User: What surface of the target does this binder cover? The target is the uncharacterized 14.6 kDa protein in the sodA1 3' region of Leptolyngbya boryana.

Target: MQTLAQMDILVVDDDPDTRDLLRFMLEDEGAIVTVAPNAKEALSLLERELPKLLVSDVAMPEMDGFELIGRVRELPKGETLPAIALTAYAREEDRQAALRSGFNDYLTKPVDPLELIRLVQQYCLAFPPDA

Starting 81-residue minibinder: SEVTIRIEFTGDDPEQLRQAIESILMIAEYLGLEIKVTVEGDTVKITIEGLSPRRAKAIRYYVRIIARTLGLKVEVKITED

Here is the predicted structure of the unmutated complex.
Amino acid sequence: MQTLAQMDILVVDDDPDTRDLLRFMLEDEGAIVTVAPNAKEALSLLERELPKLLVSDVAMPEMDGFELIGRVRELPKGETLPAIALTAYAREEDRQAALRSGFNDYLTKPVDPLELIRLVQQYCLAFPPDA
Amino acid sequence: SEVTIRIEFTGDDPEQLRQAIESILMIAEYLGLEIKVTVEGDTVKITIEGLSPRRAKAIRYYVRIIARTLGLKVEVKITED
Repeated sequence: MQTLAQMDILVVDDDPDTRDLLRFMLEDEGAIVTVAPNAKEALSLLERELPKLLVSDVAMPEMDGFELIGRVRELPKGETLPAIALTAYAREEDRQAALRSGFNDYLTKPVDPLELIRLVQQYCLAFPPDA
Repeated sequence: SEVTIRIEFTGDDPEQLRQAIESILMIAEYLGLEIKVTVEGDTVKITIEGLSPRRAKAIRYYVRIIARTLGLKVEVKITED
């Protein structure tokens, strides 16, 4: 059974293992997954077409995930795009920083596969589309 | 054809080794797999048999991420059954 069938998801992470793992898990659930290795490529893709969900690493070189989400929130219809941050830190300060930056939620690394699927389902299926 | 993945985590901190085992159990549960775990001093050995190459590759990605996040040394070997 594919719980994310036809859901367009953009995954942004500079670590190729993370990109490939998240693609595997999400595609296994039926999602259409696009990956970007950095925030600049992610922004280029987002300016052309918004996905149903953005999953982005925070700690990236050059432009980090906080700057990326800030730019995304300035895009047409980007204000309501569901976005999940990937973070290495489980501290409350780090969680609050991600939410204040414009992310809707977060996942800690190493990613728990069941938690990933549950959270992605929550935002793809229950969250109203951006229009 | 099926493959076997063999994973060895090594580290000084027993708590980090326990977290590595728990993380492997999480992906094994997601994929419906049984794993064999042996703990020998500062090394944890994990074996998973009967995998498709696609699943073994995914587990290898996950294992590398775990090792980096927890600061563990890791060796991974995939062999055909």

Expert: Two binder helices cover a hydrophobic patch that includes target L21, F24, P110, P113 and L114, bordered by the acidic D15, D17, D20, D28 and D112. Every structure and outcome here is computed, and none is measured.

User: Would you expect A58I to help this binder engage the target?

Expert: No, it should hinder engagement slightly. Both side chains rest against target F24 from the second helix, but with isoleucine, binder R54 trades its F24 packing for polar contacts, and binder Y62 loses a hydrogen bond to the target's V111 backbone. The starting design remains the incumbent, the best so far.

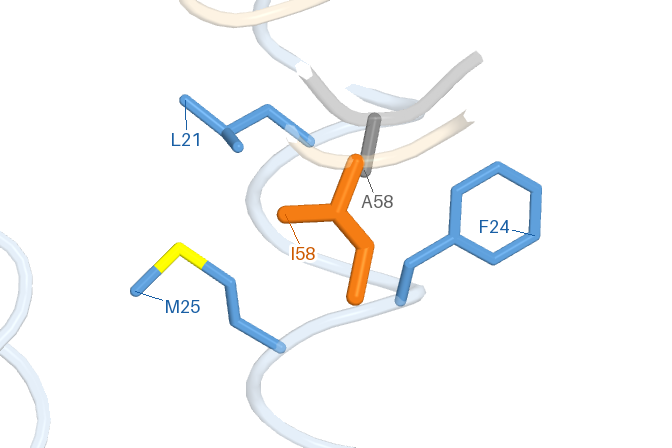
A58I near target L21, F24 and M25, with the old side chain gray, the new one orange and target residues blue. These views use one predicted model apiece and draw its polar contacts as dashes; the text counts only contacts that most of the models share.

User: Does S23R reduce binding to the target?

Expert: Yes, it reduces predicted binding. At this first-helix position, arginine only grazes target P110, as serine does. Meanwhile, binder R54 loses its salt bridge to target D28 and sits near a like charge, the target's own R23.

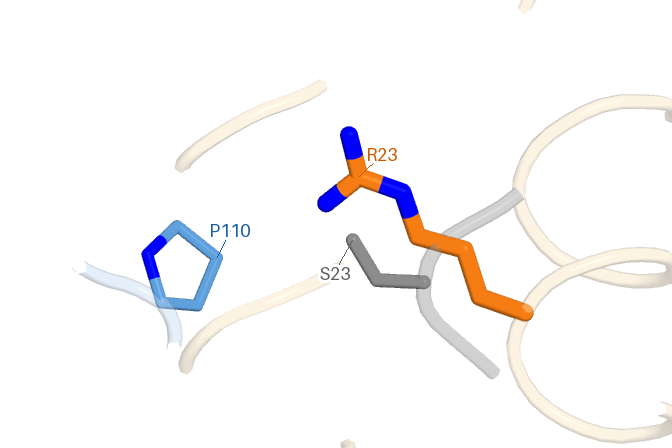
S23R beside target P110.

User: In the computational model, does S23V tighten or loosen the complex?

Expert: It loosens the modelled complex greatly. No reliable binding arrangement emerges for this design, so contacts cannot explain why.

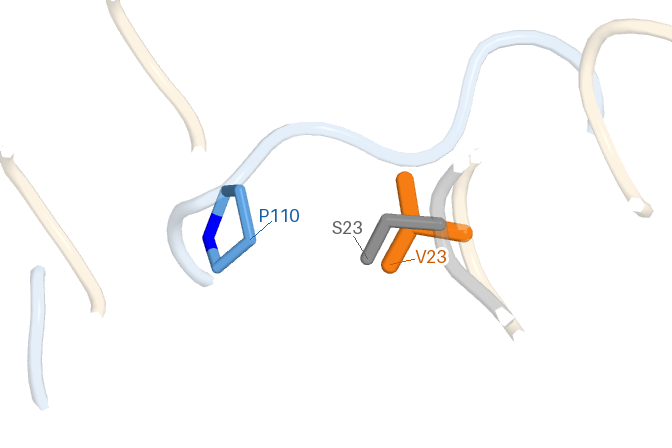
S23V with target P110.

User: If S23W were adopted, would it be worth keeping for binding purposes?

Expert: Yes, predicted binding improves greatly. Tryptophan lies against target P110, which serine hardly reaches, and a broad aromatic face probably suits that proline ring. Binder R55 also gains contact with target F24. This design becomes the incumbent.

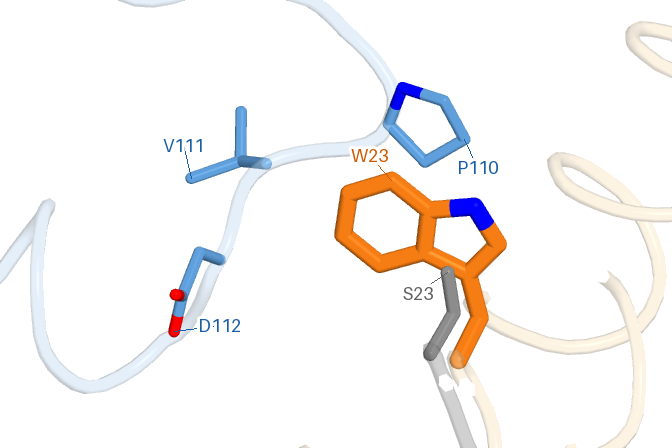
S23W near target P110, V111 and D112.

User: Would you expect M26Q to help the incumbent engage the target?

Expert: No, it should hinder engagement. Like methionine, glutamine leans on target D112 from the first helix. It may pay for partly burying a polar amide without gaining a hydrogen bond.

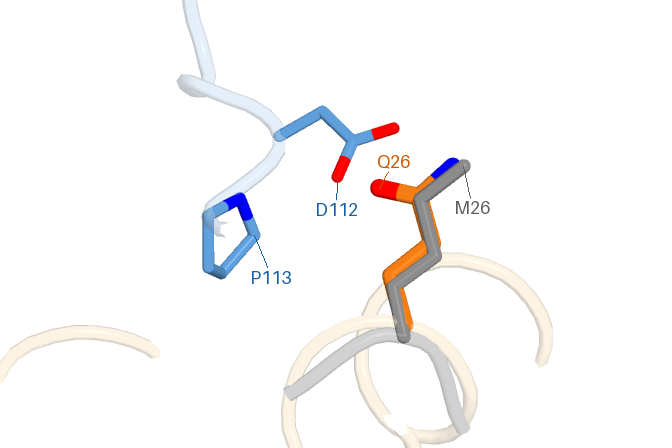
M26Q beside target D112 and P113.

User: Does M26R reduce binding?

Expert: No, predicted binding holds. Arginine replaces methionine's packing against target D112 with a salt bridge, apparently an even trade. The incumbent stays.

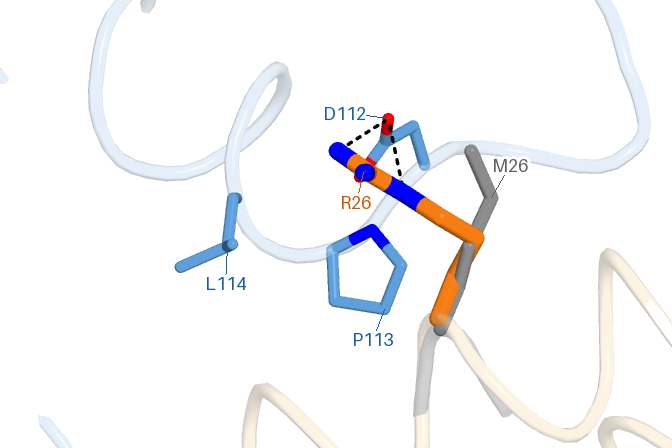
M26R near target D112, P113 and L114.

User: In the model, does A58P tighten or loosen the complex?

Expert: Neither; the modelled complex is about as tight. Proline keeps alanine's contact with target F24, while binder R55 loses its own. Proline often strains a helix, but its compact ring seems tolerated here. Alanine stays.

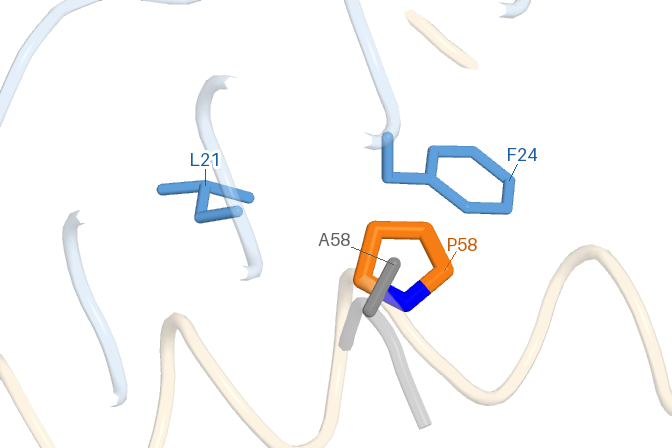
A58P beside target L21 and F24.

User: Would M26K be worth keeping?

Expert: Yes, predicted binding improves slightly. Lysine preserves methionine's packing against target D112 and adds a salt bridge to it, and having both may explain the edge. Binder Y62 also gains contact with target P113. The incumbent is now S23W+M26K.

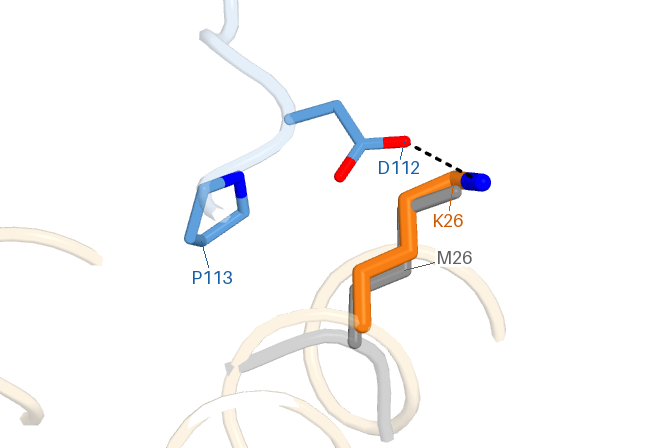
M26K with target D112 and P113.

User: Would you expect Y61F to help engagement?

Expert: No, predicted engagement seems unaffected. From the second helix, either ring covers target D17, D20 and L21, suggesting that tyrosine's hydroxyl adds little. The edit is not carried forward.

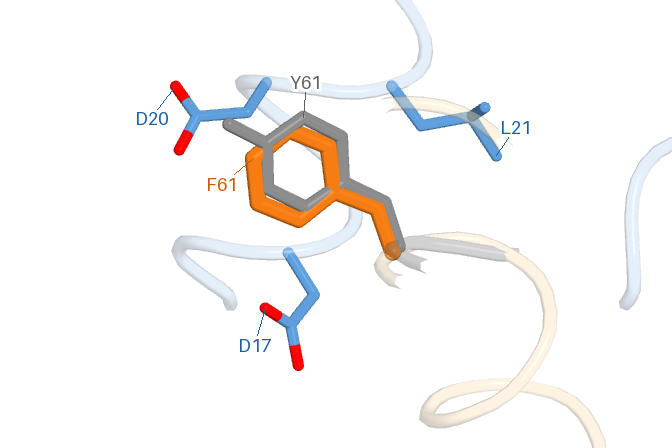
Y61F near target D17, D20 and L21.

User: Does Y61R reduce binding?

Expert: No, binding is predicted to hold. Arginine forms salt bridges with target D17 and D20 but gives up tyrosine's packing against D17 and L21. Gain and loss may cancel, and the incumbent stands.

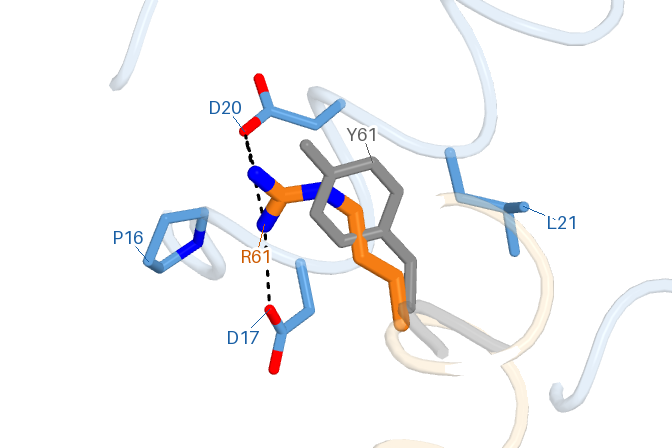
Y61R beside target P16, D17, D20 and L21.

User: Does Y61H tighten or loosen the modelled complex?

Expert: It tightens the modelled complex. Histidine lets go of target L21 but stays against D17 and D20 and adds a hydrogen bond to D17. A small polar ring plausibly suits this acidic edge by packing and bonding at once. Binder R55 also regains target F24. The incumbent becomes S23W+M26K+Y61H.

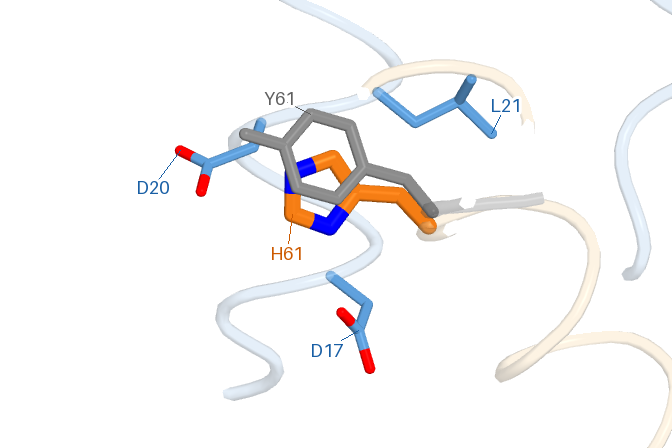
Y61H with target D17, D20 and L21.

User: If A58I were adopted in this incumbent, would it be worth keeping?

Expert: No, predicted binding declines. Isoleucine still meets target F24, but binder L31 and R55 lose their contacts with that ring, and binder Y30 loses a hydrogen bond to the target's M25 backbone. Although binder R54 and H61 gain contacts, the branched side chain seems to crowd its neighbours.

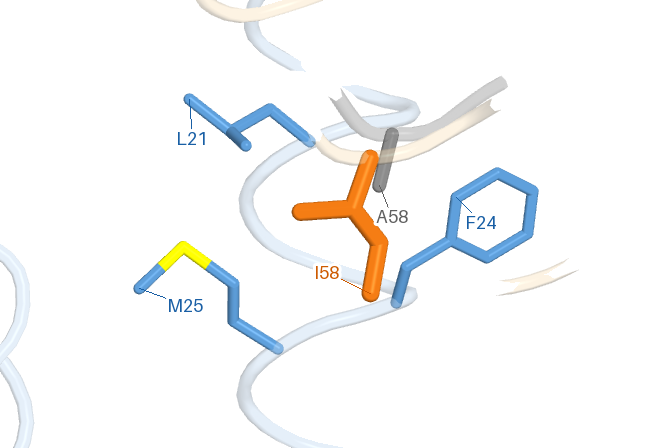
A58I beside target L21, F24 and M25.

User: Would you expect W23F to help engagement?

Expert: No, engagement looks unaffected in the prediction. Tryptophan touches target P110 and D112 in the incumbent, whereas phenylalanine keeps only P110, joined there by binder Y62. An aromatic ring on the proline may be enough. Tryptophan stays.

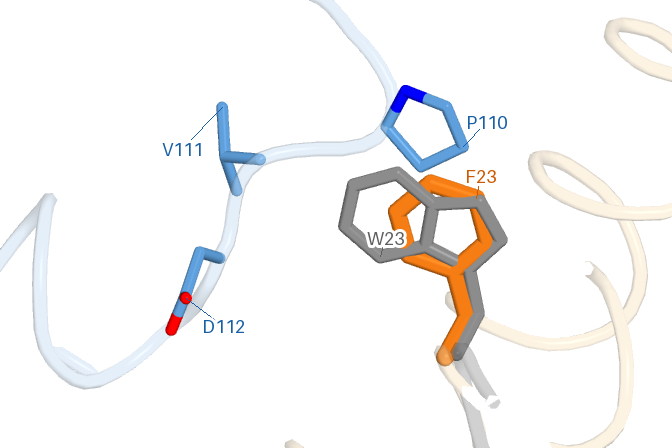
W23F near target P110, V111 and D112.

User: Does R68H reduce binding?

Expert: No, computed binding holds. Arginine's salt bridges from the second helix to target D15 and D17 disappear, and histidine finds no lasting partner on the target. Those bridges may contribute little, or a new one between binder R54 and target E27 may compensate. The incumbent keeps arginine.

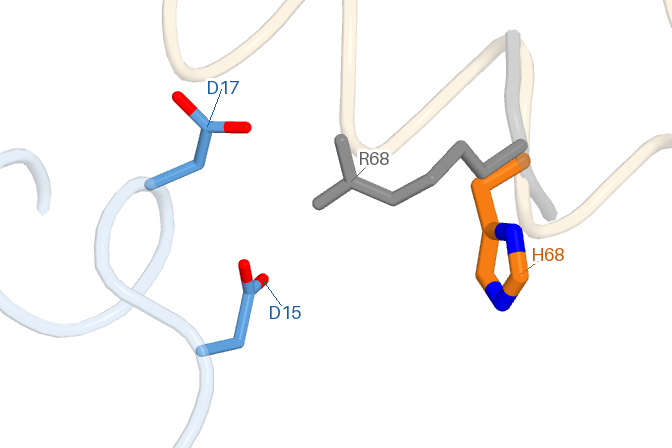
R68H beside target D15 and D17.

User: Which design is best overall?

Expert: S23W+M26K+Y61H, which is predicted to bind far better than the start and has a confidently modelled interface.

Its sequence: SEVTIRIEFTGDDPEQLRQAIEWILKIAEYLGLEIKVTVEGDTVKITIEGLSPRRAKAIRHYVRIIARTLGLKVEVKITED

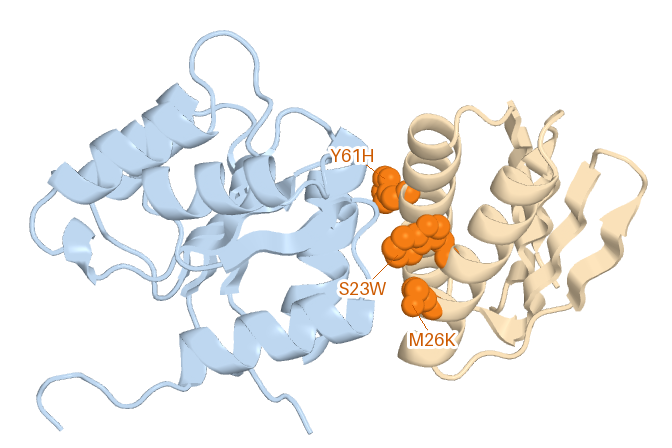
The whole final complex, with the target pale blue, the binder pale orange and side chains that differ from the start as orange spheres.

User: What does this target want from a binder?

Expert: The predictions favor an aromatic ring at binder position 23 against target P110. Tryptophan gives the largest gain, and phenylalanine does about as well. At the acidic edges they favor side chains that pack and make a polar bond together: lysine at binder 26 for target D112, and histidine at binder 61 for target D17. Arginine at either position only breaks even.

The modelled interface also rests on binder I27, Y30 and Y62 around target P113, and on binder R54 and R64 pairing with target D28 and D17, though no edit tests these. Binder R68 appears replaceable, at least by histidine.

Beside target F24, the predictions favor a compact residue at binder 58, alanine or proline. They argue against isoleucine there, glutamine at binder 26, and arginine or especially valine at binder 23.